Side-chain swaps in a minibinder against Tsr0549

The target is the Tsr0549 protein from Thermosynechococcus.

Target sequence: MSIQLSKRRECGGTWVVDVDLGRSPTAEELATLAQRYGGRCRQFQQLVWLDLPSGRITASLRLSRLTMRLGDKTLEAAIIADLQQLAEGAVVTCGMDV

Starting minibinder sequence: GRKLSPSEIERLARLLERYIRRLKAFENEENLRKFIRTFRRLLAKNPSLSFEDVRDALDSFGGDVEALIEVFEDFFGPDSEEFAEFFNLFREAQ

The predicted pose of the binder on its target:
Amino acid sequence: MSIQLSKRRECGGTWVVDVDLGRSPTAEELATLAQRYGGRCRQFQQLVWLDLPSGRITASLRLSRLTMRLGDKTLEAAIIADLQQLAEGAVVTCGMDV
Amino acid sequence: GRKLSPSEIERLARLLERYIRRLKAFENEENLRKFIRTFRRLLAKNPSLSFEDVRDALDSFGGDVEALIEVFEDFFGPDSEEFAEFFNLFREAQ
Repeated sequence: MSIQLSKRRECGGTWVVDVDLGRSPTAEELATLAQRYGGRCRQFQQLVWLDLPSGRITASLRLSRLTMRLGDKTLEAAIIADLQQLAEGAVVTCGMDV
Repeated sequence: GRKLSPSEIERLARLLERYIRRLKAFENEENLRKFIRTFRRLLAKNPSLSFEDVRDALDSFGGDVEALIEVFEDFFGPDSEEFAEFFNLFREAQ
């Protein structure tokens, strides 16, 4: 399954990338992603913000779409590749997702 | 947590209004104003949410009616009067 990407300009004028995973992420998946890139998650109800050194990802445990606000194109591409693997039901970093 | 300032609340209310108008979710101006007032009341009561947390949630999900409903359920809680009011106003607009 391929993720769906779109780029848009939000109301404040910043370019952002939306990523549709085809399913909602789990809190564990988001925490692992944040830790891999030196950040951490903040959660309120089912909303999750991944605070990374160069930006933020905003996600929901109920929705399949998340939004990347990153200033680093290399980091953005790396995270997109990780999200593609996650959407394919692939490996959680420390084991197989079976 | 930290309380949102009056100016932060006003900025978030204007941001929500922009998304609601883009969605054409409310044709009735009175219902839109009522909805925005309810949102401002929520923000004044909820010390757990920073300006950036709310802004980013609105900017991430405010372009999609169904996503926005889920976000407000999170903000208000599923059993709150504010969520029921939001949901009823939304149904009337459909």

Every structure and binding outcome described here was computed rather than measured.

For Y19E, predicted binding to the target was lower. The binder's Tyr19, in helix 1, had rested against the target's Cys11, whereas glutamate found no lasting partner. A short, charged side chain was probably a poor cover for this largely nonpolar cysteine. The starting design remained the incumbent.

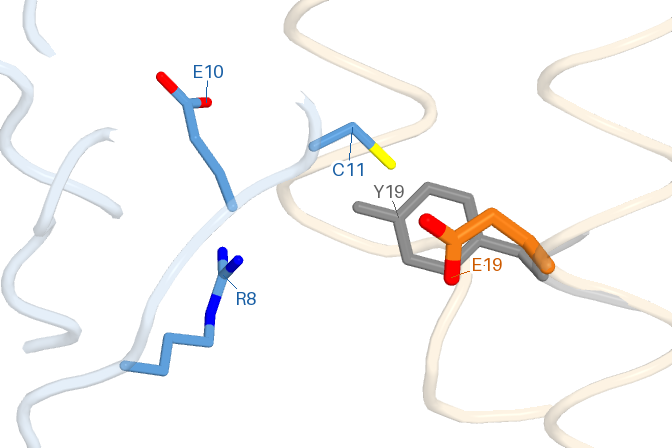
Y19E beside the target's Arg8, Glu10 and Cys11, with the old side chain gray, the new one orange and target residues blue. These views use one predicted model apiece and draw its polar contacts as dashes; some don't hold up in repeat predictions, and the text doesn't count them.

D56N+A57M+E73D was expected to come out behind the incumbent and was dropped. In the binder's helix 3, Asn56 still touched the target's Arg56 and Arg69 but could not make aspartate's salt bridges to them. Met57 reached the target's Leu47, while Asp73, in helix 4, kept the salt bridge to the target's Arg62 with less surface contact. The lost charge was a plausible cause, though no swap was tested separately.

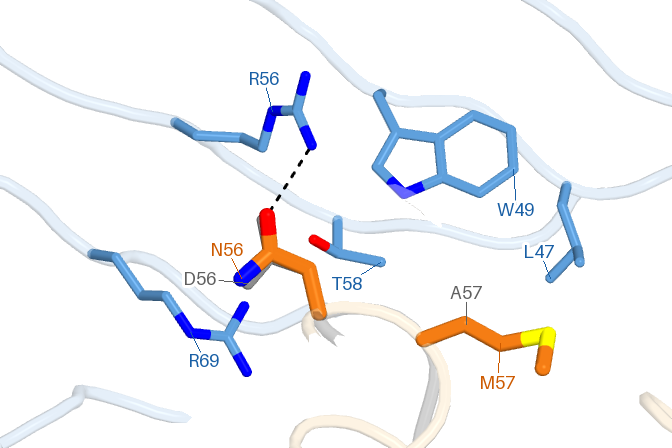
D56N+A57M with the target's Leu47, Trp49, Arg56, Thr58 and Arg69.

The F61Y variant's predicted affinity increased. The binder's Phe61, in helix 3, had lain against the target's Leu47, Ala59, Ser60, Leu63 and Arg65. Tyrosine gave up Leu47 and Ala59 but added hydrogen bonds to the target's backbone at Ser60 and Arg65. Its hydroxyl probably satisfied polar groups that phenylalanine could only cover. This variant became the incumbent.

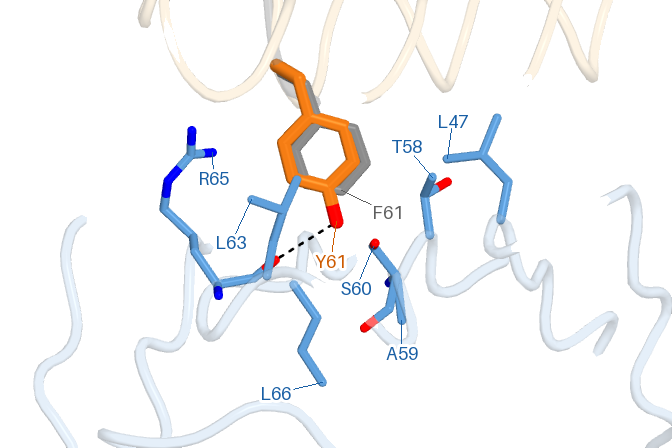
F61Y among the target's Leu47, Thr58, Ala59, Ser60, Leu63, Arg65 and Leu66.

For E52W+D59W+D74L, modelled binding was far lower, and the variant was discarded. It could not be placed reliably on the target, so its new contacts were unknown. Of the binder acids removed, Glu52 had only grazed the target's Arg56, and Asp59 had met its Arg8 and Glu10. Asp74, in helix 4, had bonded to the target's Gln46 backbone and Arg62. Greasy side chains may have suited these polar surroundings poorly.

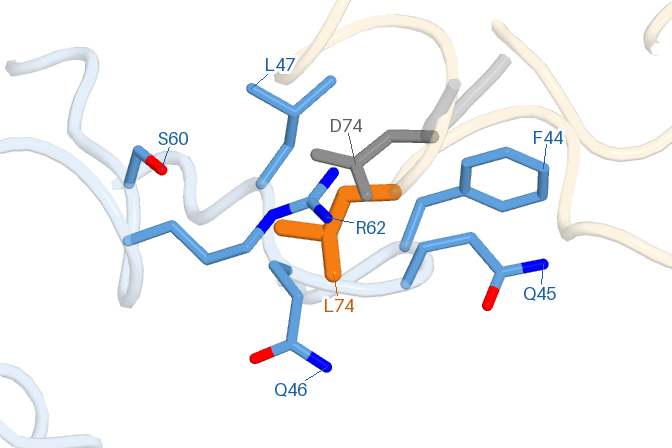
D74L, overlaid on the earlier design's pose, with the target's Phe44, Gln45, Gln46, Leu47, Ser60 and Arg62.

E30R+K34R+G63H was predicted to finish about level with the incumbent and was not kept. Binder positions 30 and 34, in helix 2, made no stable target contact before or after. His63, in a loop, touched and hydrogen-bonded to the target's Arg8, which glycine had not, yet the variant showed no clear gain.

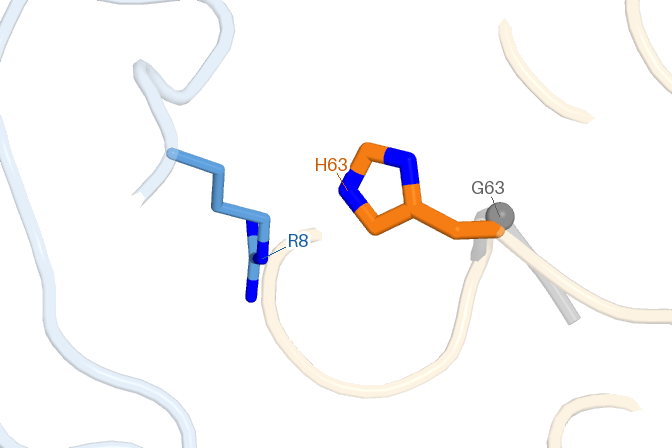
G63H next to the target's Arg8.

The D64N variant's computed affinity decreased, so the incumbent stayed. The binder's loop residue Asp64 had formed a salt bridge with the target's Arg65, and asparagine made no persistent contact. Since the side chains are nearly the same size, the missing charge was the likeliest explanation.

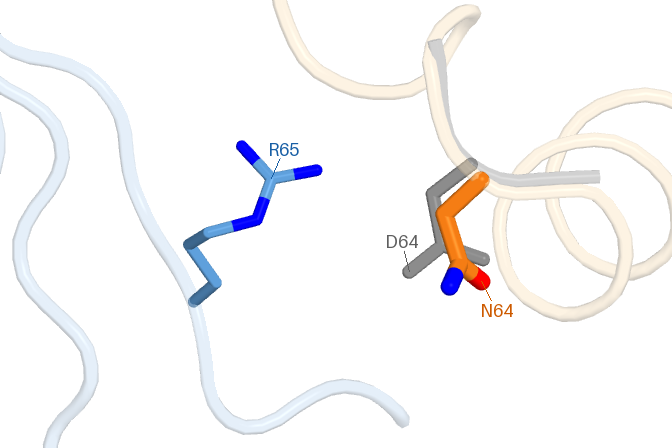
D64N near the target's Arg65.

For D59E+E82D+F83A, predicted binding was higher. The binder's Glu59, in helix 3, kept aspartate's backbone hydrogen bond to the target's Arg8 and still sat near the like-charged Glu10. Its extra length let it touch the target's Cys11 and hydrogen-bond to the backbone of Cys11 and Gly12. Binder positions 82 and 83, in helix 5, had no stable target contact either way. The longer reach offered an explanation, although D59E was not isolated. All three swaps passed into the new incumbent.

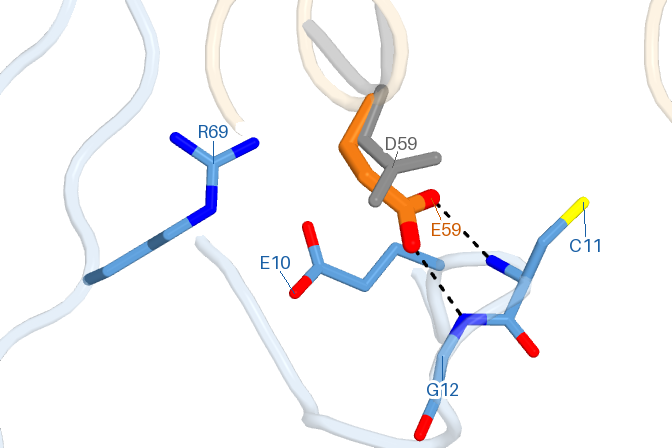
D59E with the target's Glu10, Cys11, Gly12 and Arg69.

D64F was expected to fall far behind the incumbent and was set aside. The binder's Asp64 by now only brushed the target's Arg65. Phenylalanine leaned against that arginine, but elsewhere the binder's Tyr19 and Arg22 lost interactions with the target's Cys11, and its Asp74 lost the hydrogen bond to the target's Gln46. Like asparagine, the ring removed a negative charge, and its bulk may also have disturbed the fit.

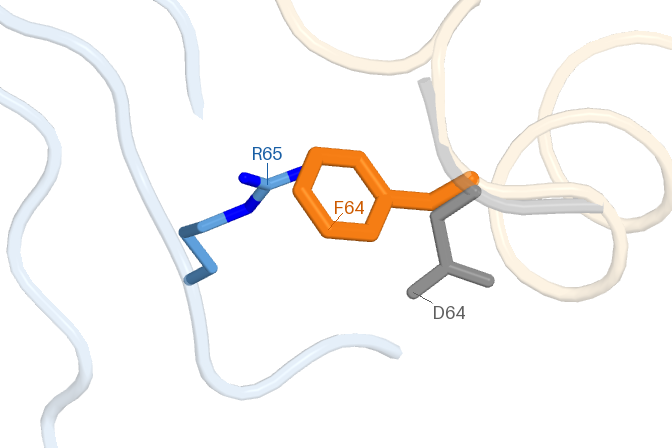
D64F beside the target's Arg65.

The Y19L variant's predicted affinity was roughly maintained, and the incumbent stood. The binder's Tyr19 now hydrogen-bonded to the backbone of the target's Cys11 as well as touching the residue. Leucine preserved only the touch. Taken with Y19E, this suggested that nonpolar contact mattered more here than the hydrogen bond.

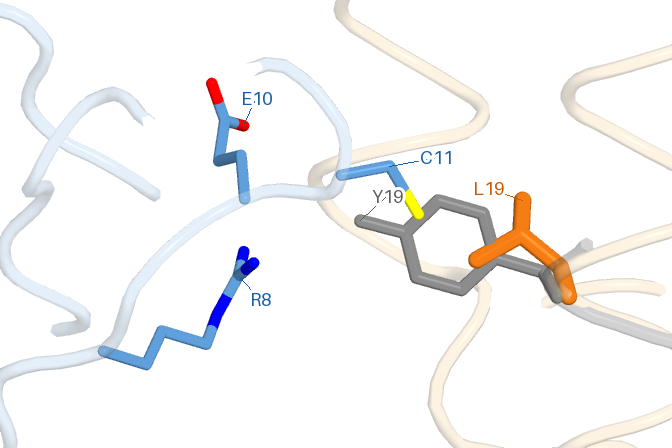
Y19L with the target's Arg8, Glu10 and Cys11.

For D53G+D56M+S60E, computed binding was much lower, and none of these helix 3 swaps was kept. The binder's Gly53 lost aspartate's salt bridges to the target's Arg42 and Arg56, and its Met56 traded those with Arg56 and Arg69 for contact with the target's Trp49. The binder's Glu60 gained a salt bridge to the target's Arg69, but the whole binder shifted and helix 1 lost contacts with the target's Cys11. Removing the acids that paired with the arginine cluster may have unseated it.

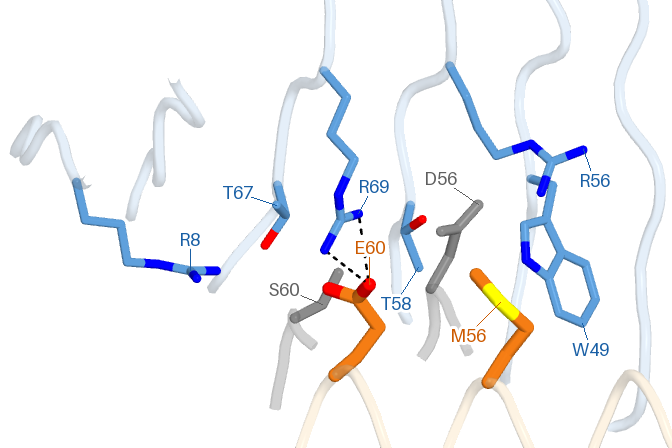
D56M+S60E with the target's Arg8, Trp49, Arg56, Thr58, Thr67 and Arg69.

E52Q was predicted to come out about even with the incumbent, which was retained. The binder's Glu52, in helix 3, had hydrogen-bonded through its backbone to the target's Arg56, and glutamine lay against the same arginine. This acid had formed no salt bridge, which may explain why its charge was dispensable.

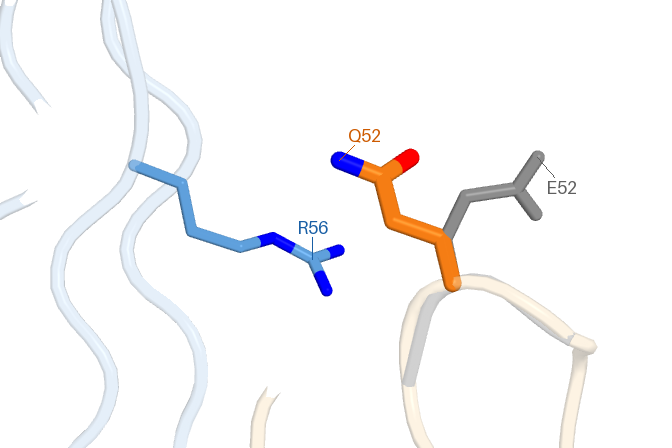
E52Q next to the target's Arg56.

The R22Q+A57P+F75E variant's modelled affinity decreased sharply, and it was dropped. The binder's Gln22 scarcely reached the target's Cys11, which arginine had lain against. Pro57 made fuller contact than alanine with the target's Leu47, Trp49 and Thr58, but proline tends to distort a helix. Glu75, in helix 4, still touched the target's Leu47, setting a charge where phenylalanine had offered a nonpolar ring. Any of these could have contributed.

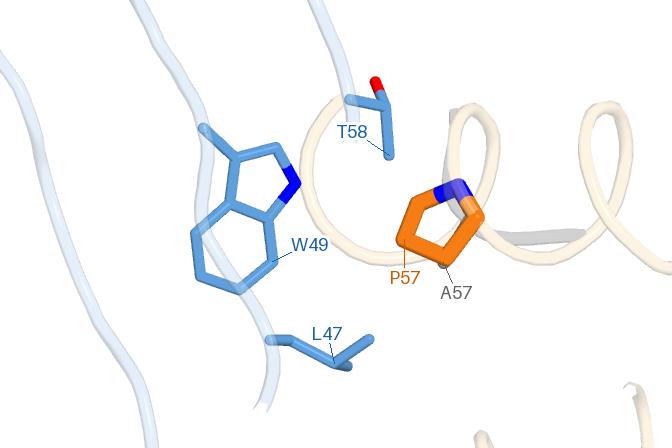
A57P with the target's Leu47, Trp49 and Thr58.

For R22Q+S50A+D53G, predicted binding was far lower, leaving the incumbent in place. No dependable bound arrangement emerged. The binder's Arg22 had touched the target's Cys11, and its loop residue Ser50 had only skimmed the target's Arg42. Asp53 had paired with the target's Arg42 and Arg56 and rested against its Trp49, making that loss the main suspect, though D53G was never tested alone.

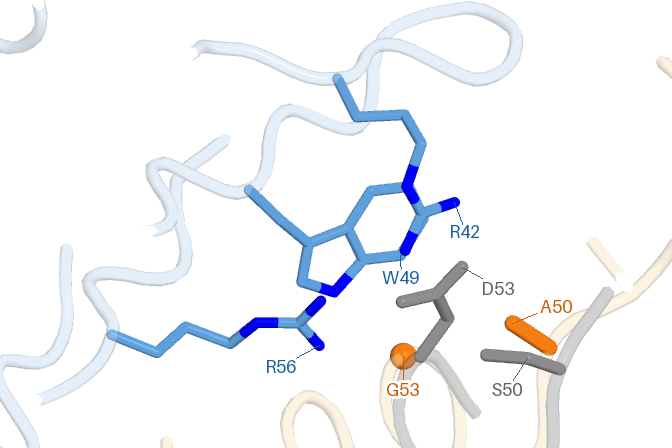
S50A+D53G, overlaid on the earlier design's pose, with the target's Arg42, Trp49 and Arg56.

S48F+S50Y+S60D was expected to trail the incumbent by a wide margin and was discarded. Its position on the target was too uncertain to read contacts from. The binder's loop residue Ser48 had touched the target's Phe44, while the binder's Ser60 had nestled against the target's Thr58 and hydrogen-bonded to its Arg8, Arg65 and Arg69. Larger side chains may not have fitted where the serines sat.

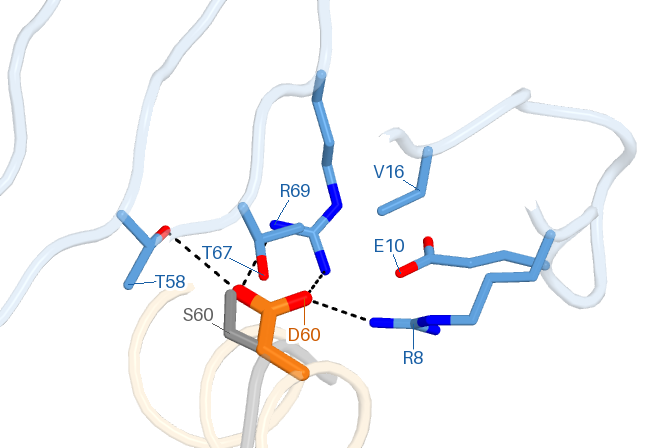
S60D with the target's Arg8, Glu10, Val16, Thr58, Thr67 and Arg69.

The Y19L+R22M+L49I variant's predicted affinity decreased greatly, so the incumbent stayed. Neither Leu19 nor Met22 of the binder held on to the target's Cys11, and the binder's Arg18 lost its hydrogen bond there. The binder's loop residue Ile49 touched the target's Phe44 as leucine had. Y19L alone had been tolerated, which pointed to the other swaps or to their combination.

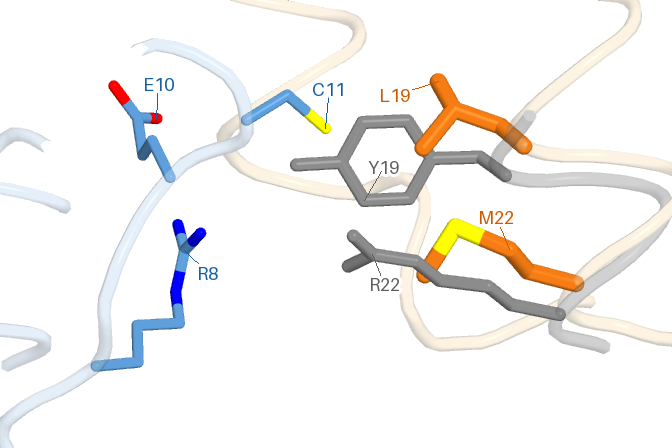
Y19L+R22M with the target's Arg8, Glu10 and Cys11.

For R22M, computed binding was about steady, and the swap was not adopted. Methionine lay against the target's Cys11 as the binder's Arg22 had, suggesting that a long side chain sufficed without the charge. Y19L and R22M were thus each tolerated alone, so their large predicted loss alongside L49I probably came from combining swaps or from L49I itself.

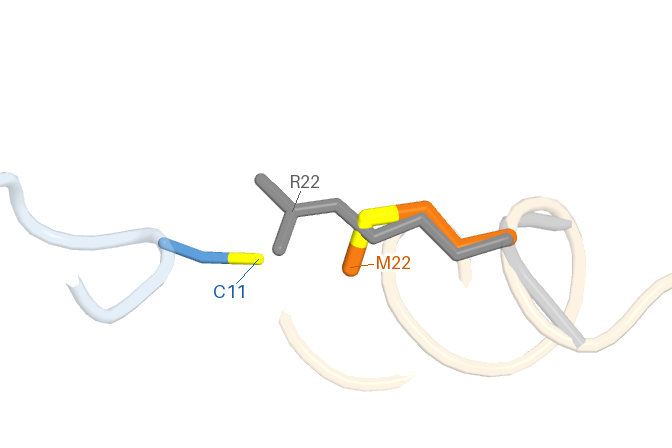
R22M beside the target's Cys11.

The best design overall carried F61Y+D59E+E82D+F83A. It was predicted to bind better than the starting design, with a confidently modelled interface.

Final sequence: GRKLSPSEIERLARLLERYIRRLKAFENEENLRKFIRTFRRLLAKNPSLSFEDVRDALESYGGDVEALIEVFEDFFGPDSEDAAEFFNLFREAQ

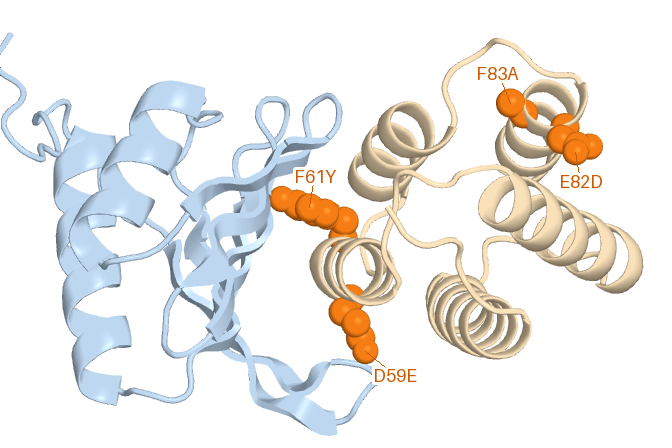
The final complex, with the target pale blue, the binder pale orange and side chains that differ from the start as orange spheres.

The predictions favored a binder that met this target's arginines with acids. The binder's Asp53 and Asp56 paired with the target's Arg42, Arg56 and Arg69, and its Glu70, Glu73 and Asp74 with the target's Arg62, although these pairings were never tested singly. Aspartate was also preferred at binder position 64, near the target's Arg65.

In helix 3, the models favored tyrosine at 61 for its hydrogen bonds to the target's backbone and, less certainly, glutamate at 59 for its reach and a small serine at 60. The target's Cys11 appeared to want nonpolar cover from binder positions 19 and 22. Its Phe44 and Leu47 were likewise met by nonpolar side chains, the binder's Leu49 for the former and Val71 and Phe75 for the latter.

The predictions argued against glutamate at binder position 19 and asparagine or phenylalanine at 64. On the weaker evidence of combined swaps, they also disfavored removing the acids at 53, 56 or 74, putting proline in helix 3, and changing both Tyr19 and Arg22 at once.